User: What is the target?

Expert: A bacterial DUF559 domain-containing protein, possibly just one domain of it.

User: These are the sequences. Where does the minibinder sit?

Target: MIDPRILTFARELRREQTDAEELLWKLLRDRRFGGVKFRRQHPVDSYILDFYAHKHRIAIELDGGQHNSDPERRRDDKRSAHLRNQGIHVLRFWNHDVFQQTDAVLTTIWNTLEEAGAFEGAE

Starting binder: NRRLRERIQFQTLLLEHLVDSFRASVDDPTEEDARLVGRAEGLAERLSELHEERARGVFTPELYRRDRRILRDAVAEYEELKREMRARVRARQ

Folding the sequences together gives this model.
Amino acid sequence: MIDPRILTFARELRREQTDAEELLWKLLRDRRFGGVKFRRQHPVDSYILDFYAHKHRIAIELDGGQHNSDPERRRDDKRSAHLRNQGIHVLRFWNHDVFQQTDAVLTTIWNTLEEAGAFEGAE
Amino acid sequence: NRRLRERIQFQTLLLEHLVDSFRASVDDPTEEDARLVGRAEGLAERLSELHEERARGVFTPELYRRDRRILRDAVAEYEELKREMRARVRARQ
């Protein structure tokens, strides 16, 4: 019934999503990124955040290419607005950018943390 | 200063990722590829050593200014390495 090639493609998409999450986690885990504590798969209300820095209320969401169309962007904007009402600032990145523009992704995260005051004070 | 210290560590992380990405994109590295990797790894090692020296918490205005210069130069070298490595990856495509 289901074409084996469609099933194989779906598995590849899920693996690529997981690979992007693992790449970014490798760079964020264990306070490696500016001494900031990130958590994976953090629940907030009915949402699960891919990565979350609770002290600074900054969330990171990774997205597959299929969500960059204009209609899907509107749904993502509603999610972001809802989380903003909870005091959470949300950064979104394409999985593609995590692999191919990793330094730009990390720089954006760094700048957002800096604006939130993450690097102030003595440690 | 924590901000400068963490920025130095961030630059080290960027260099390490640059090397990993370059190695993943180059199957049969030439001597020139190896020299680029050596430059990037050497810079990352120097920054890592500086970060650990400053973890002991001794700062003077002179050391702060020196560390800022080292970081500025490291950022410039990183950008040059990135351009060179990307050009070599593109040449293989």

Expert: Its first helix lies across a hydrophobic patch of target helices and loops, bordered by charged residues. Binder Phe10 meets target Phe33, Leu106 and Trp110, flanked by binder Leu13 and Leu14, while the binder's third helix reaches target Asp103. All structures and outcomes here are computed, with no experimental check.

User: Trial 1 makes F10Q, L13M and L14F in the first helix. What happens?

Expert: The modelled interaction gets much weaker, with no reliable pose. Binder Phe10 loses the ring that lay on the patch, and the leucines touching target Leu27, Asp103 and Leu106 change shape. Polar glutamine probably suits that greasy surface poorly.

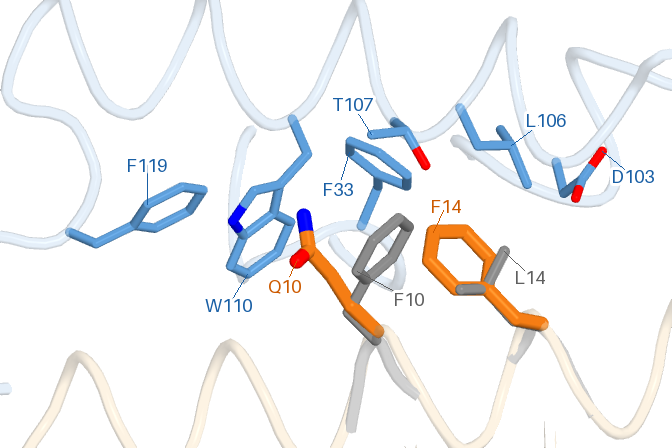
F10Q and L14F on the earlier pose near target Phe33, Leu106 and Trp110, with old side chains gray, new ones orange and target residues blue. Throughout, dashed lines are the polar contacts of just the one model drawn; some don't hold up in repeat predictions, and the text doesn't count them.

User: And R7M, F10Y and L14Y?

Expert: They are predicted to be very harmful, leaving the binder's placement uncertain. Binder Arg7 had rested on target Trp110. The tyrosines add hydroxyls where Phe10 and Leu14 met target Leu106, and burying those without partners could be costly.

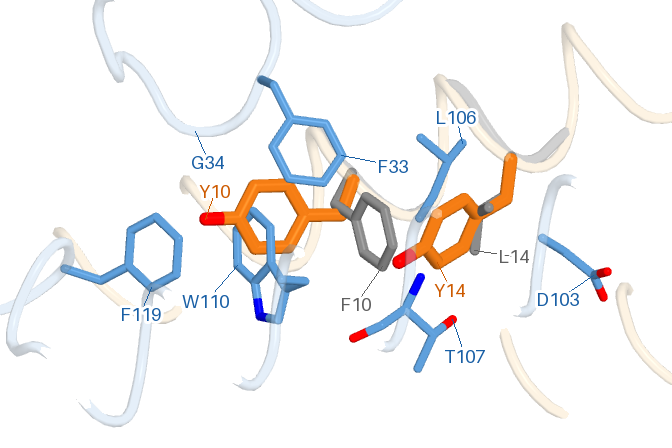
F10Y and L14Y on the earlier pose, near target Phe33, Leu106 and Trp110.

User: What about F10W, L13S and K82Y?

Expert: Predicted binding diminishes sharply, and no dependable pose emerges. Tryptophan may crowd Phe10's space, serine offers target Leu27 little surface, and tyrosine cannot replace binder Lys82's salt bridge to target Asp103.

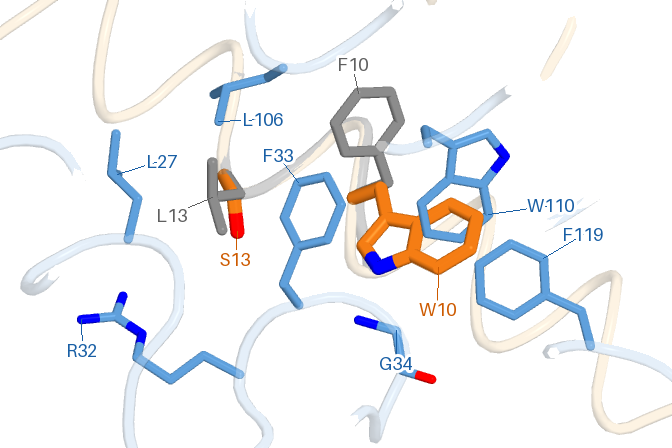
F10W and L13S on the earlier pose, near target Leu27, Phe33 and Trp110.

User: How do R3D, E6D and Y78N fare?

Expert: The design is far inferior by the score and lacks a settled pose. Binder Arg3 had paired with target Glu114 and Glu120, which would likely repel aspartate. The other edits shorten side chains that reached target Trp110 and Asp103, respectively.

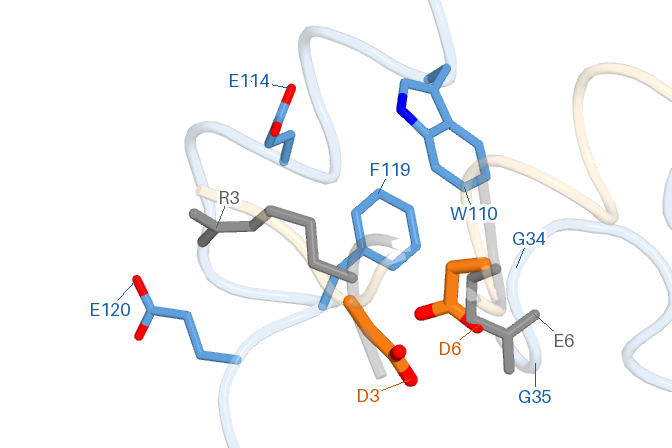
E6D and R3D on the earlier pose, near target Trp110, Glu114 and Glu120.

User: Trial 5 combines R5A, L13Y and K82Q.

Expert: That is predicted to be very harmful, with no trustworthy pose. Binder Arg5 only grazed the target, so likelier causes are the bulky tyrosine beside target Leu27 or the lost charge opposite target Asp103.

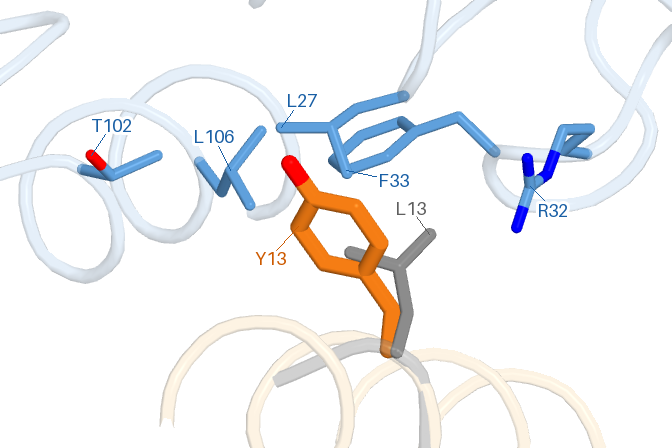
L13Y on the earlier pose, near target Leu27, Arg32 and Phe33.

User: What do E6R, L14A and R86M do?

Expert: The modelled interaction gets far weaker, and the pose is unresolved. Binder Glu6, which lay against target Gly34, Trp110 and Phe119, reverses charge. Alanine probably leaves a gap by target Leu106, and methionine cannot keep binder Arg86's salt bridge with target Asp103.

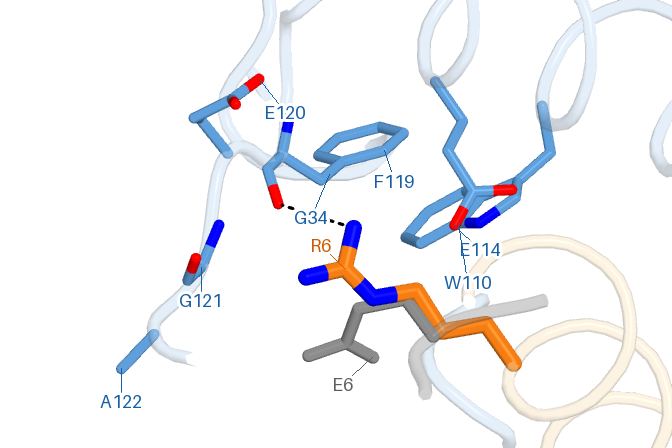
E6R near target Gly34, Trp110 and Phe119.

User: And R3S, H17L and Y78N?

Expert: They are predicted to diminish binding, and the binder shifts. Ser3 gives up the salt bridges to target Glu114 and Glu120. Leu17 touches target Leu7, Thr102 and Asp103 but lacks histidine's hydrogen bond to Thr102, and Asn78 loses hold of Asp103. Binder Glu6 and Arg7 leave target Trp110, and new contacts near the target's N-terminus apparently don't compensate.

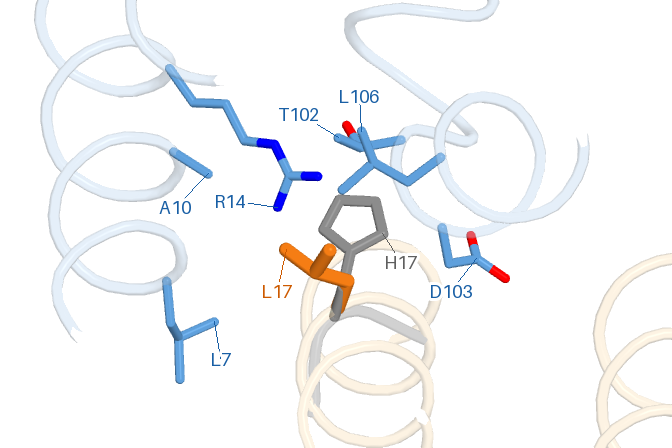
H17L, with the old binder laid onto the new pose, near target Leu7, Thr102 and Asp103.

User: What comes of E6D, F10R and H17Q?

Expert: A large drop in predicted binding, without a convincing pose. Arginine brings charge to Phe10's hydrophobic seat, which is probably expensive. The binder's contacts from Glu6 to target Trp110 and His17 to target Thr102 may suffer too.

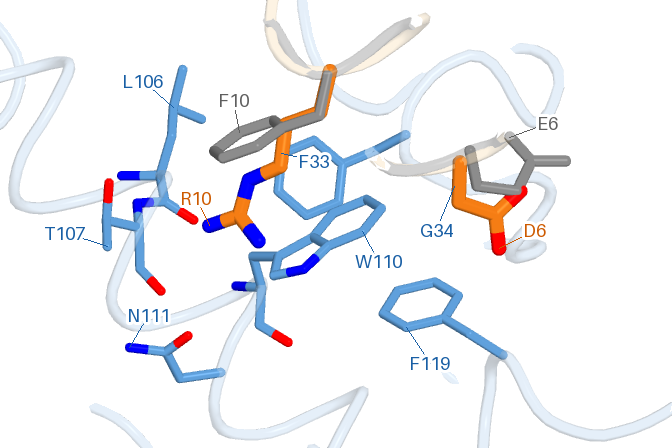
E6D and F10R on the earlier pose, near target Phe33, Leu106 and Trp110.

User: Trial 9 has R7Q, F10V and L13A.

Expert: It is far inferior by the score, with no clear placement. All three side chains shrink, plausibly leaving target Trp110, Phe33 and Leu27 poorly covered.

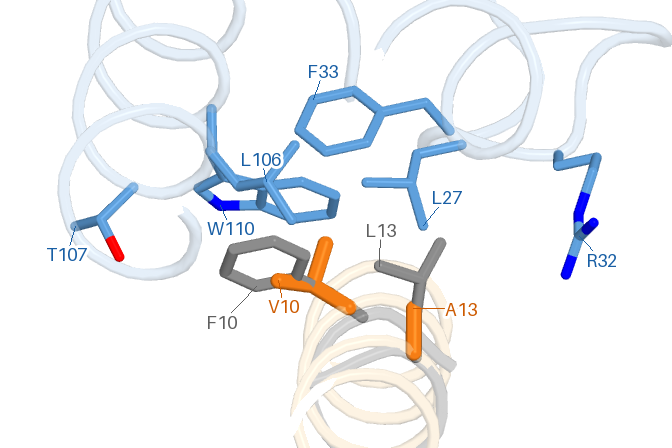
F10V and L13A on the earlier pose, near target Leu27, Phe33 and Trp110.

User: How about L13I, L14F and D20F?

Expert: They are predicted to be harmful. Binder Ile13 keeps target Leu27 and adds Phe33, while binder Phe14 keeps leucine's partners. Binder Phe20 rests on target Leu23, where aspartate only brushed Lys26. Binder Glu16 gains a salt bridge to target Arg32, and binder Arg86 loses its own to Asp103. These contacts don't clearly explain the decline, and the starting design remains the current lead.

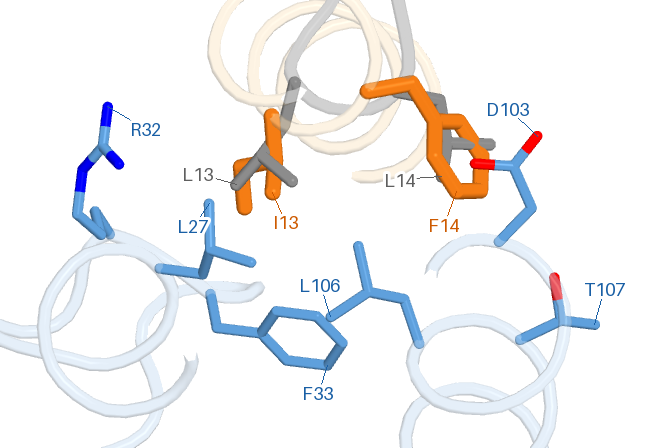
L13I and L14F near target Leu27, Phe33, Asp103 and Leu106.

User: What happens with Q11E, L14M and D27P?

Expert: They are predicted to boost binding, and all three carry forward into the current lead. Binder Met14 touches target Asp103 and Leu106 as leucine did, its flexible chain perhaps fitting better. Binder positions 11 and 27, the latter in a loop, make no steady target contact before or after. Elsewhere, binder Glu6 gains a hydrogen bond to target Gly35's backbone and binder Leu13 reaches target Arg32, though binder Arg2 approaches the like-charged target Lys55. No single edit can take the credit.

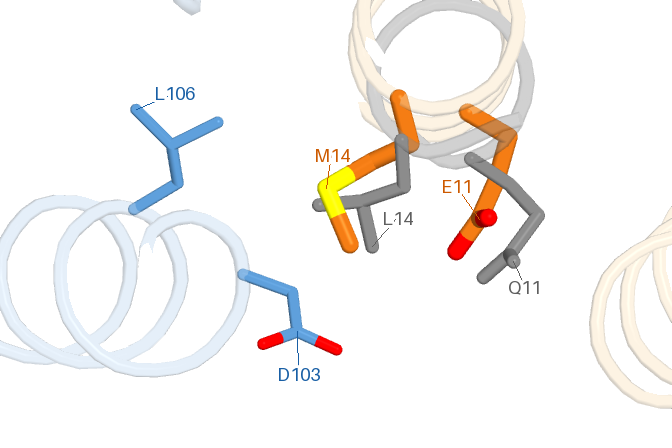
L14M and Q11E, with target Asp103 and Leu106.

User: From that design, what do R2V, R7K and E16Q do?

Expert: The modelled interaction gets much weaker. Binder Lys7 still lies on target Trp110, but Val2 loses arginine's contact with target Phe119, and neutral Gln16 drops the salt bridge to target Arg32. The binder's Glu6 hydrogen bond and Leu13 contact with Arg32 also vanish, suggesting a looser grip on that target loop.

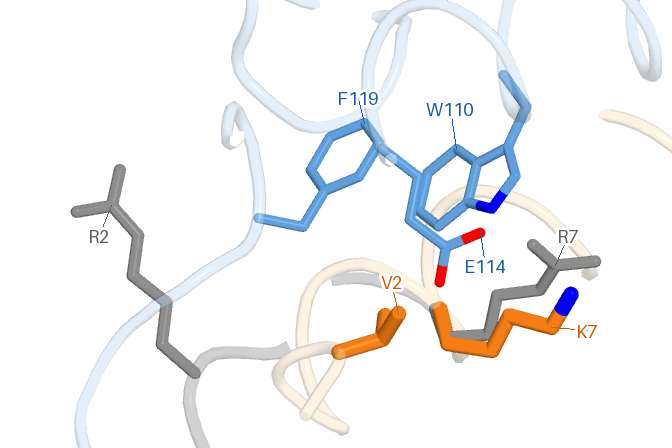
R2V and R7K, with the old binder laid onto the new pose, near target Trp110, Glu114 and Phe119.

User: And R2I, R7I and L13D?

Expert: They are predicted to be very harmful, yielding no credible pose. Isoleucines may lack the arginines' reach toward target Phe119 and Trp110. Aspartate puts a charge where binder Leu13 met target Arg32 and Phe33, probably a poor match for the ring.

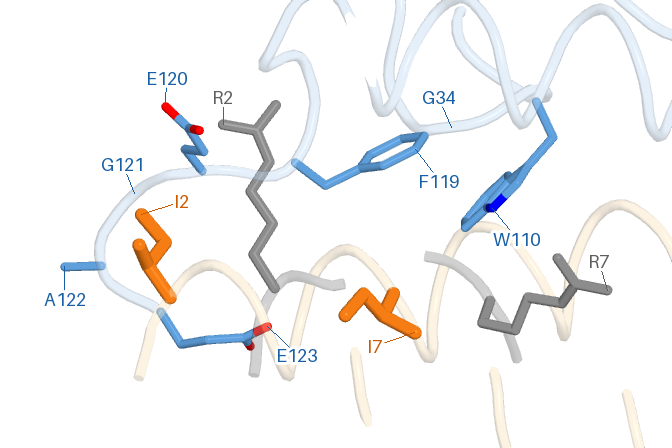
R2I and R7I on the earlier pose, near target Trp110 and Phe119.

User: Trial 14 makes R2K, E6D and E16V.

Expert: It is far inferior to the current lead by the score, and its pose is uncertain. Lysine keeps Arg2's charge, but aspartate may fall short of target Gly35's backbone, and valine cannot pair with target Arg32.

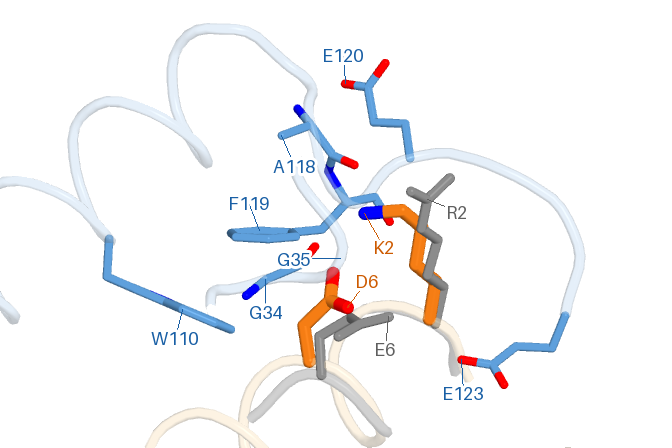
R2K and E6D on the earlier pose, near target Gly35, Trp110 and Phe119.

User: What about R2T, Q9E and Y78E?

Expert: Predicted binding diminishes greatly, with no firm pose. Threonine may not reach target Phe119 as binder Arg2 did. Binder Gln9 and Tyr78 only skimmed target Arg32 and Asp103, respectively, but Glu78 could be repelled by that aspartate.

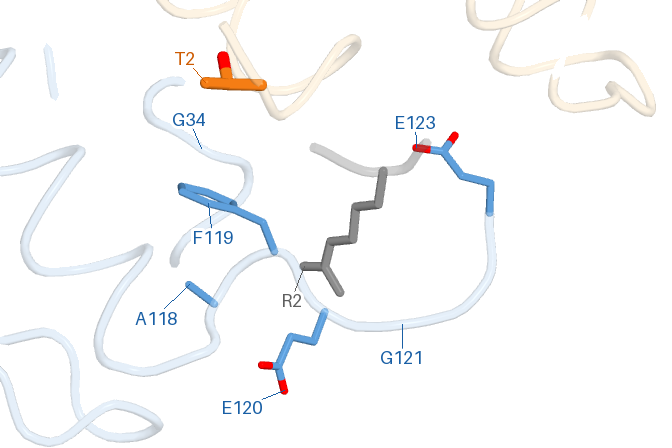
R2T on the earlier pose, near target Ala118, Phe119 and Glu120.

User: And T12V, H17N and E45R?

Expert: They are predicted to be helpful and join the current lead. Binder Asn17 stays against target Thr102 without histidine's hydrogen bond, so that bond seems dispensable. Binder positions 12 and 45, in the first and second helices, have no steady target contact either way. The contacts don't explain the gain.

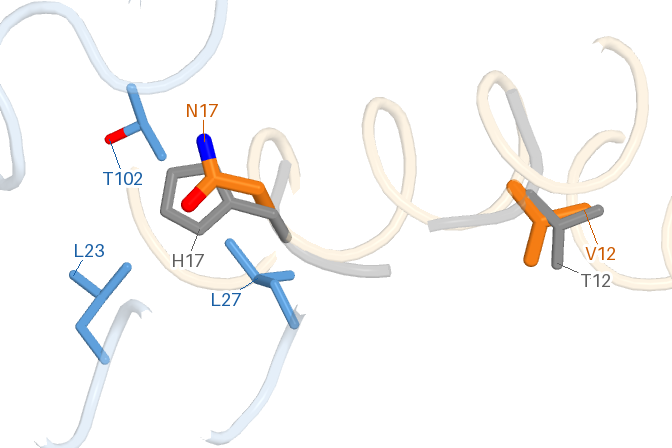
H17N and T12V, with target Leu23, Leu27 and Thr102.

User: Which design is best overall?

Expert: The one from trial 16, carrying Q11E, T12V, L14M, H17N, D27P and E45R. It is far superior to the start by the score, with a confidently predicted interface.

Final binder: NRRLRERIQFEVLMLENLVDSFRASVPDPTEEDARLVGRAEGLARRLSELHEERARGVFTPELYRRDRRILRDAVAEYEELKREMRARVRARQ

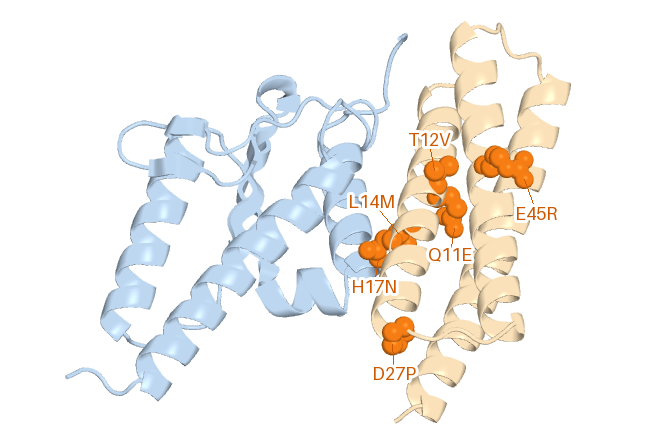
The final complex, with the target pale blue, the binder pale orange and side chains that differ from the start as orange spheres.

User: What does this target want from a binder?

Expert: Edits always came in groups, so individual preferences are inferences. The predictions favor phenylalanine at binder position 10, against target Phe33, Leu106, Thr107 and Trp110; every design replacing it lacked a reliable pose. Beside it they favor medium hydrophobic side chains: Leu13 against target Arg32 and Phe33, and Met14 against target Asp103 and Leu106.

Around that core, they favor long charged side chains. Binder Arg2 hydrogen-bonds to target Ala118's backbone, Arg7 rests on target Trp110, and Glu6 reaches target Gly35's backbone. Binder Arg3, Glu16 and Lys82 form salt bridges with target Glu114, Arg32 and Asp103, respectively. Small, polar Asn17 suits the edge by target Thr102.

The predictions argue against aromatic or very small side chains at binder positions 13 and 14, charge in the hydrophobic core, shortening Glu6, and removing the charges behind those salt bridges.